Engineer: The target is an NlpC/P60 domain-containing protein from Pseudomonadota: MNTLTLRHWGWLLLVAVAVQLVGCGGGHRSAGGDAITTVVQTAQQQVGIPYRWGGESPQGFDCSGLVRYAYRSVGVDVPHSTEGLLDRVDRVPLSQIRPGDILFFKVAPPKISHVGLYVGDDRFIHAPSSGKTVSYGSLKNPYWNSHVVAAGRVF

The starting design is a 69-residue minibinder: QERSEEEYQRWMREFWRIMDEHEAEQERLYREVERLEREGRPSKAYAIREEEAIDREFERKMREWERKQ

A model of the two together, with the target as the first chain:
């Protein structure tokens, strides 16, 4: 007859069993997590550095040069171009992005023309354009939200 | 690309002008909302209405910017 009421009460009885001793296998996760932390922190240290077309050093960055610089901090070489980065990364769904992932934007449609480094909490770091500096952007901004078209993971 | 790097950067400076204006309008709104809340005055419907208006104008300017290019 009416099974919906029983299903409602059944859901209330589900309780997480226990928070196990996490970190017992932390060697592998710590190594990966430390590398991503270093990539993100390296990019964060560049906030305020002027944009420079073709730049890939603290004397000035363009968008892909900043990403390349950040990944070189952990010994990983990635291309200094948006197309090259897109070809280099493993694509991930936008719903599953995590710090260290590369975001790809269509600023000048139809072509993907801009990148940023995701740092969590809907925020990314990028070198935007001439006259600007390395800075944070937000995926909650309507333009960035509607123009992010891909995400990719280096490792 | 279809344009010189100089033309691209000039076009992107206009883009960033529009982005900076939007951020400034949002900041002004949020300061006003904080003031209303400190004064115990209603703010939620006002904030929603004004935020929508700010976003509509921003998106209109961005469509125009994209069409020019």
């Amino acid at each position: 007859m009416n099974t919906l009421t029983l299903r409602h009460w059944g859901w209330l009885l589900l309780v997480a069993v226990a928070v196990q001793l996490v970190g017992c296998g932390g060697g592998h996760r710590s190594a990966g997590g430390d590398a991503i932390t270093t990539v993100v922190q390296t990019a964060q240290q560049q906030v305020g550095i002027p944009y420079r077309w073709g730049g890939e050093s603290p004397q000035g960055f363009d968008c892909s040069g900043l990403v390349r610089y950040a990944y070189r901090s952990v010994g990983v070489d990635v291309p200094h171009s948006t197309e090259g980065l897109l070809d280099r990364v493993d694509r991930v769904p936008l719903s599953q992005i995590r710090p260290g992932d590369i975001l790809f934007f269509k600023v000048a449609p139809p072509k993907i023309s801009h990148v940023g480094l995701y740092v969590g909490d809907d925020r990314f770091i990028h070198a935007p354009s001439s006259g600007k500096t390395v800075s944070y952007g937000s995926l909650k901004n309507p333009y960035w939200n509607s123009h992010v078209v891909a995400a990719g993971r280096v490792f | 690309q279809e344009r010189s790097e100089e033309e691209y950067q000039r076009w992107m400076r206009e883009f960033w002008r529009i982005m900076d204006e939007h951020e400034a309008e949002q900041e002004r709104l949020y300061r006003e909302v904080e003031r209303l809340e400190r004064e115990g005055r209603p703010s939620k419907a006002y904030a929603i209405r004004e935020e929508e208006a700010i976003d509509r104008e921003f998106e209109r300017k961005m469509r125009e910017w994209e069409r020019k290019q």

How does it sit?

Analyst: Every structure here, and every gain, loss or tie, is computed rather than measured. The binder's first helix lays M12, F15, W16 and M19 across a hydrophobic patch formed by target V107, Y143 and W144, while its D20 forms a salt bridge with target K132. From the second helix, F58, M62 and W65 cover target P142, Y143 and V107, and E66 hydrogen-bonds to target H147.

Engineer: What does R13H+M19S+W65V do?

Analyst: Predicted affinity decreases, and the mutant cannot be placed reliably. Binder M19 covers target Y143 and W144, and W65 covers target V107, so shrinking both probably sacrifices hydrophobic burial. Binder R13 only grazes target S130.

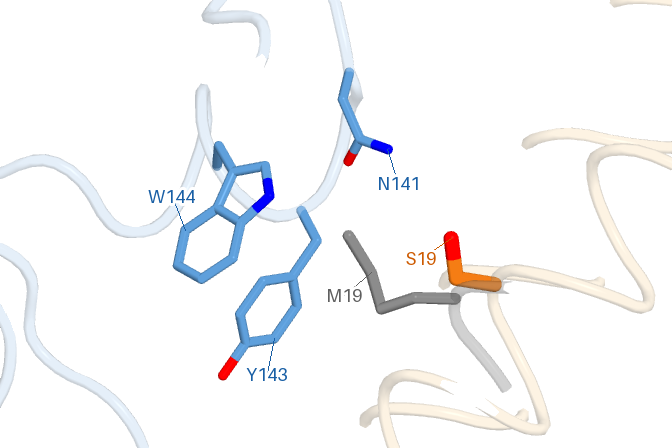
Binder M19S near target N141, Y143 and W144, with the old side chain gray, the new one orange and target residues blue. Throughout, dashed lines are the polar contacts of just the one model drawn; the text follows the consensus of the predictions, so the two can differ.

Engineer: And M19L+F58M+E59N?

Analyst: It is predicted to bind more weakly, with no dependable placement. Leucine and methionine remain hydrophobic, but may fit less well around target Y143, which binder M19 and F58 both touch. Binder E59 hardly reaches target P142.

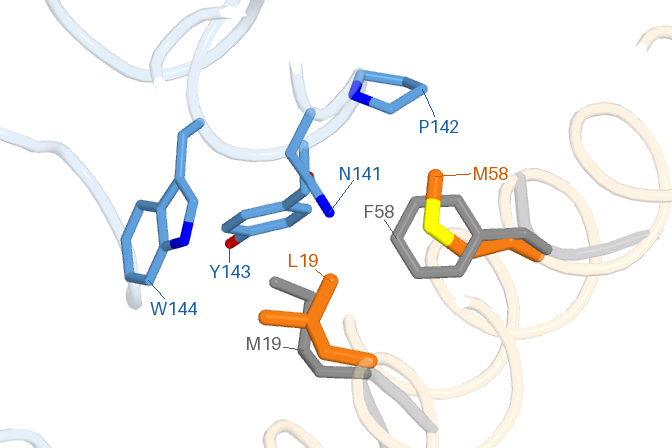
Binder M19L+F58M, overlaid on the parent's pose, near target P142, Y143 and W144.

Engineer: How about Q1E+F15N+F58R?

Analyst: Predicted binding is reduced, and the pose is uncertain. Both phenylalanines rest against target Y143, where polar or charged replacements would likely be costly to bury. Binder Q1 has no stable contact.

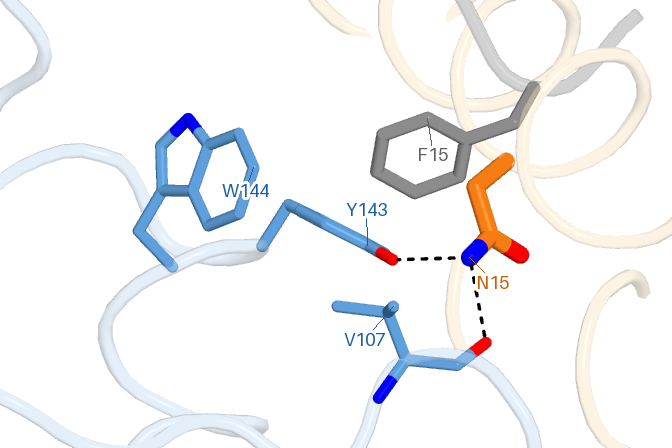
Binder F15N near target V107, Y143 and W144.

Engineer: What happens with Y8F+D20S?

Analyst: Predicted affinity falls, without a trustworthy pose. Binder Y8 has no consistent contact, so the likelier cause is that serine cannot keep D20's salt bridge to target K132.

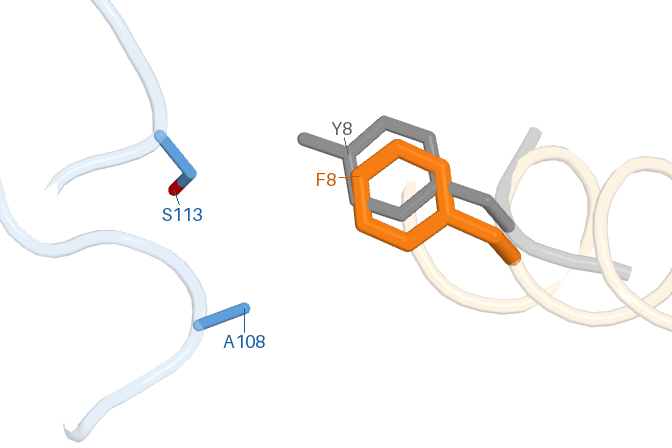
Binder Y8F, overlaid on the parent's pose, near target A108 and S113.

Engineer: And W16Q+D20F?

Analyst: This mutant is predicted to bind more weakly, and its position is unresolved. Binder W16 nestles among target H126, P128, S129, K132 and W144, hydrogen-bonding to S129. Glutamine lacks that broad ring, and phenylalanine lacks the charge to pair with K132.

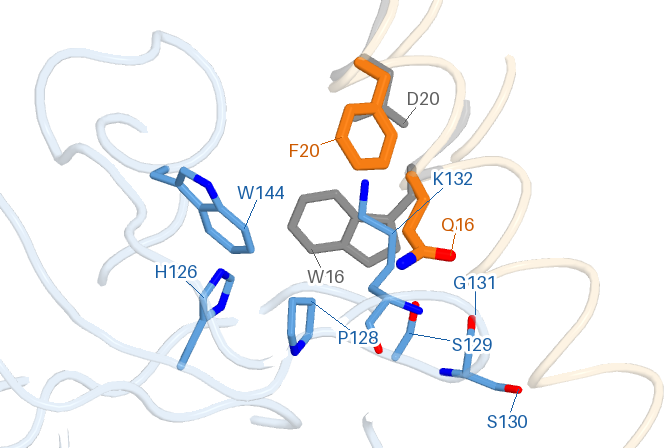
Binder W16Q+D20F, overlaid on the parent's pose, near target H126, P128, S129, K132 and W144.

Engineer: What about E5M+E66Y?

Analyst: Predicted binding is reduced, with no reliable arrangement. Binder E5 touches target W53, and E66 hydrogen-bonds to target H147. Tyrosine may be too bulky to reproduce that bond.

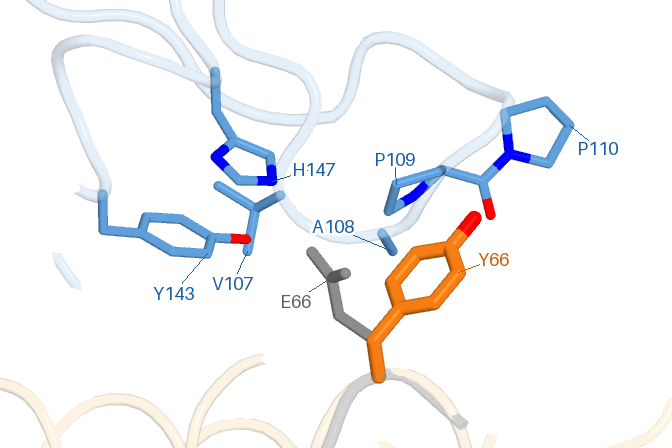
Binder E66Y, overlaid on the parent's pose, near target A108, Y143 and H147.

Engineer: And F15Y+E59H+E66Y?

Analyst: Predicted affinity decreases, and the pose is again unclear. Besides replacing the partner of target H147, this adds a hydroxyl to binder F15, whose nonpolar surroundings may not accommodate one.

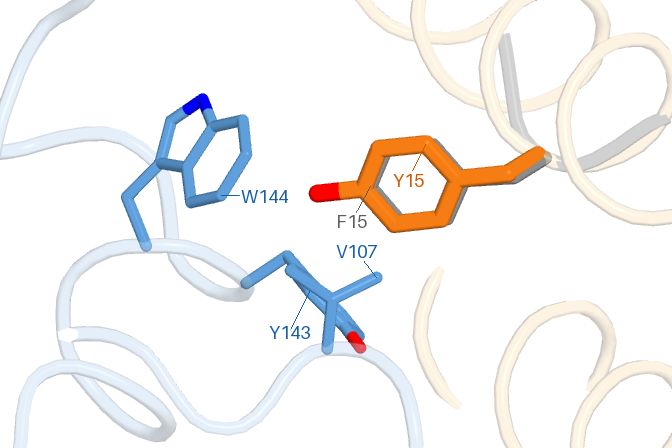
Binder F15Y, overlaid on the parent's pose, near target V107, Y143 and W144.

Engineer: What does M12F+E59L do?

Analyst: Predicted affinity increases, and this becomes the parent sequence. Binder F12 keeps methionine's contact with target V107, while L59 sits against target P142, which glutamate only brushed. A nonpolar side chain plausibly suits proline's ring, though neither mutation is isolated. Binder Y8, D55 and F58 also gain contacts with target W53, P142 and N141, respectively.

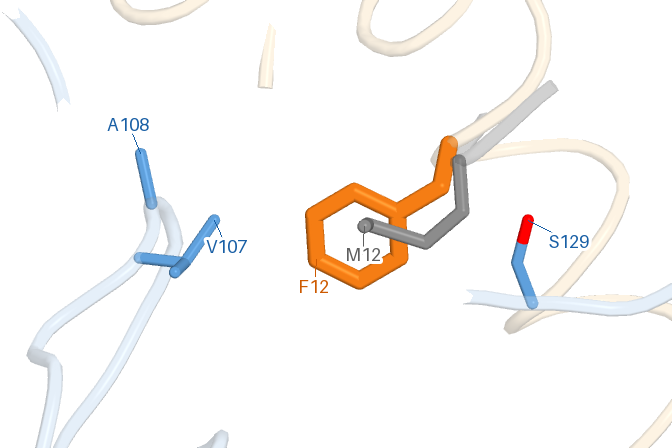
Binder M12F near target V107, A108 and S129.

Engineer: How does Q9D+W11F+H22Y fare?

Analyst: It is predicted to bind much more tightly and becomes the parent sequence. Binder D9 hydrogen-bonds to target S130, whose backbone Q9 bonded. Binder position 11 trades target A108 and P109 for I112, and Y22 leans on target P142, which histidine scarcely touched. The binder repositions, adding contacts from its E51, E66 and Q69 to target R7, Y143 and A108, respectively. The smaller ring at 11 may permit this, but credit belongs to the set.

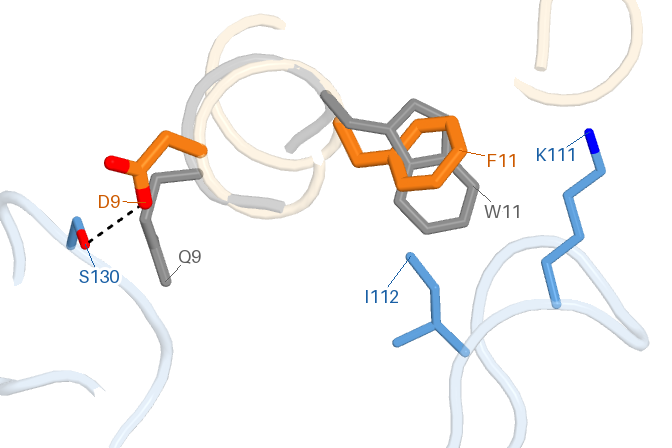
Binder W11F+Q9D, with the old binder overlaid on the new pose, near target K111, I112 and S130.

Engineer: And F12M+Q26E?

Analyst: Predicted binding is essentially unchanged, so the parent sequence stays. Binder M12 keeps target V107 but loses I112 and S129, while position 26 leaves target W11 and skims target H8 and W9. The lost contacts seem dispensable.

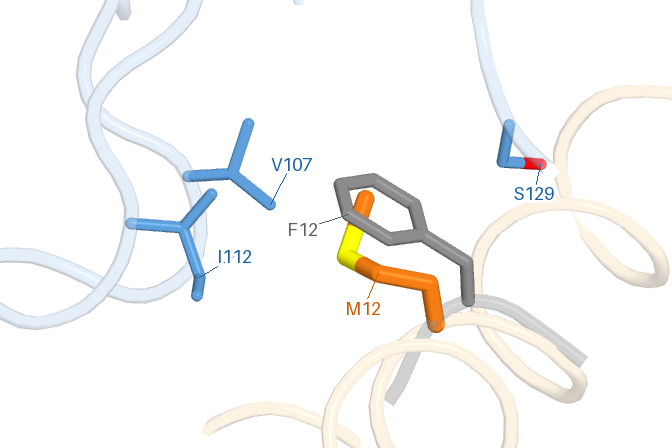
Binder F12M near target V107, I112 and S129.

Engineer: What about L59Y+Q69D?

Analyst: Predicted affinity decreases sharply. Binder Y59 still touches target P142, but D69 loses glutamine's contacts with target A108 and K111, including a backbone hydrogen bond. The binder moves, gaining a hydrogen bond from its E23 to target N141, while its Y8, F11 and F12 leave target I112. Either the bulkier tyrosine or the shorter aspartate could be responsible.

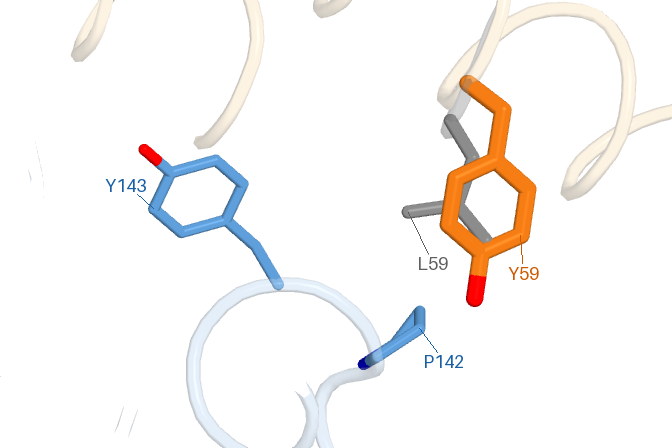
Binder L59Y near target P142 and Y143.

Engineer: And M19S+D55A?

Analyst: The mutant is predicted to bind more weakly. Binder S19 no longer reaches target W144, and A55 forfeits the salt bridge to target R7 and most contact with P142. As the binder shifts, its E51 also leaves R7. Both hydrophobic cover and charge pairing may matter.

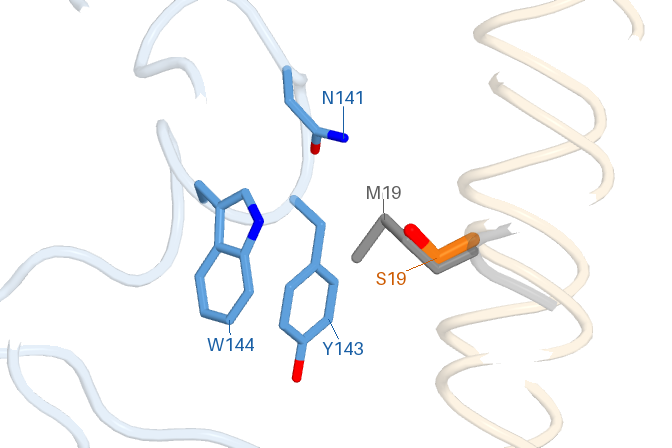
Binder M19S near target N141, Y143 and W144.

Engineer: What happens with F11Y+E66M?

Analyst: Predicted binding is greatly reduced. Binder Y11 swaps target I112 for A108 and P109, hydrogen-bonding to the A108 backbone. Binder M66 loses glutamate's contacts, including hydrogen bonds to target Y143 and H147, and F15 leaves target V107. The new bond apparently cannot compensate.

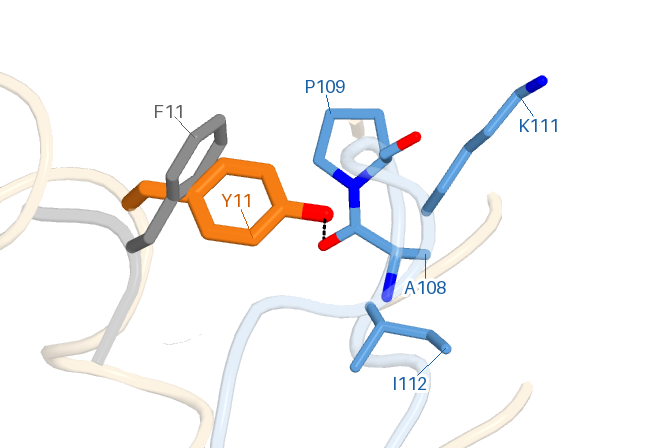
Binder F11Y near target A108, P109, K111 and I112.

Engineer: How about E5S+Y22L+E52F?

Analyst: Predicted affinity drops steeply, leaving no credible pose. Binder E5 touches target W53 and Y22 touches target P142, and smaller replacements may fall short. Binder E52 has no lasting contact, so the contacts don't explain its role.

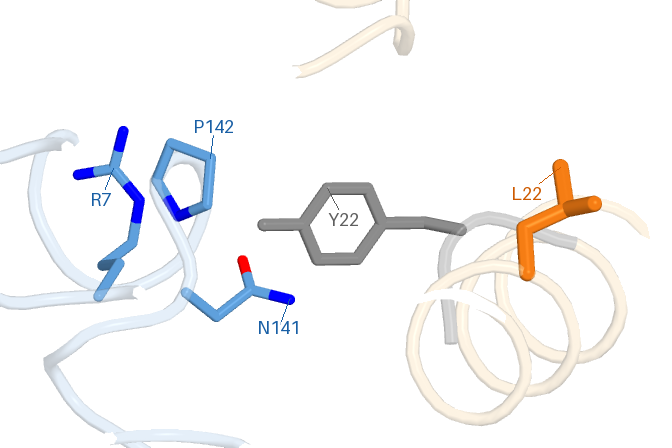
Binder Y22L, overlaid on the parent's pose, near target R7, N141 and P142.

Engineer: And F15Y+E25A+E27S?

Analyst: It is predicted to bind far more weakly, with uncertain placement. Binder E25 makes no steady contact, and E27 only brushes target W11 and L14. Suspicion again falls on burying a hydroxyl among target V107, Y143 and W144, though F15Y never appears alone.

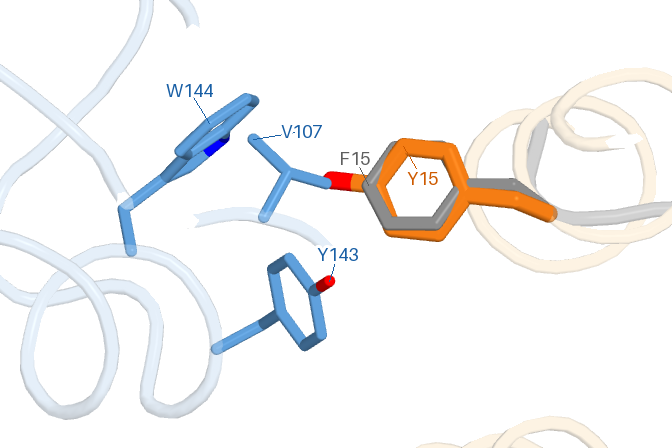
Binder F15Y near target V107, Y143 and W144.

Engineer: What does R3W+Q26E+E51Q do?

Analyst: Predicted affinity stays about level, so the parent sequence is retained. Binder W3 touches target K111 as arginine did, while E26 and Q51 release target W11 and R7. Binder Y8, F11 and F12 also leave target I112, so those contacts alone probably don't explain the earlier large changes.

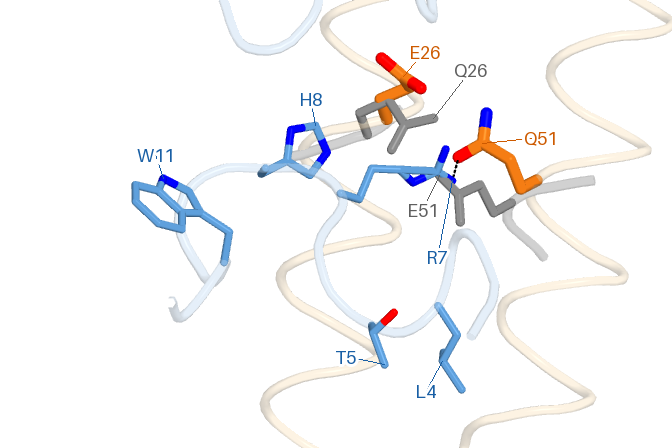
Binder E51Q+Q26E near target R7, H8 and W11.

Engineer: Which design is best overall?

Analyst: The one carrying Q9D+W11F+M12F+H22Y+E59L. It has a confidently modelled interface and is predicted to bind far more tightly than the start: QERSEEEYDRFFREFWRIMDEYEAEQERLYREVERLEREGRPSKAYAIREEEAIDREFLRKMREWERKQ

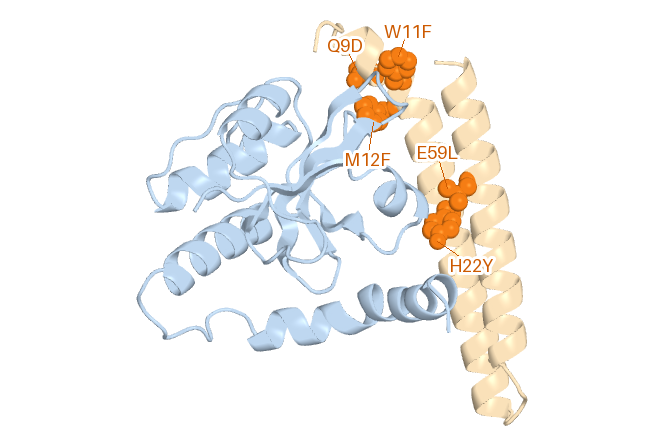
The final complex, with the target pale blue, the binder pale orange and side chains that differ from the start as orange spheres.

Engineer: What does this target want from a binder?

Analyst: The predictions favor hydrophobic cover over target V107, P142, Y143 and W144, supplied by binder F15, W16, M19, F58, M62 and W65, with Y22 and L59 also against P142. Binder position 11 does best as phenylalanine, while 12 accepts phenylalanine or methionine.

Around that core, they favor acidic side chains at binder D20 for target K132, D55 for R7, E66 for Y143 and H147, and D9 for S130, along with binder Q69 beside target K111. Binder positions 3, 26 and 51 appear tolerant.

They disfavor small or polar replacements in the core, an added hydroxyl at binder 15 or 11, and removing the charge at 20, 55 or 66. Because the mutations come in groups, each single-position preference remains an inference.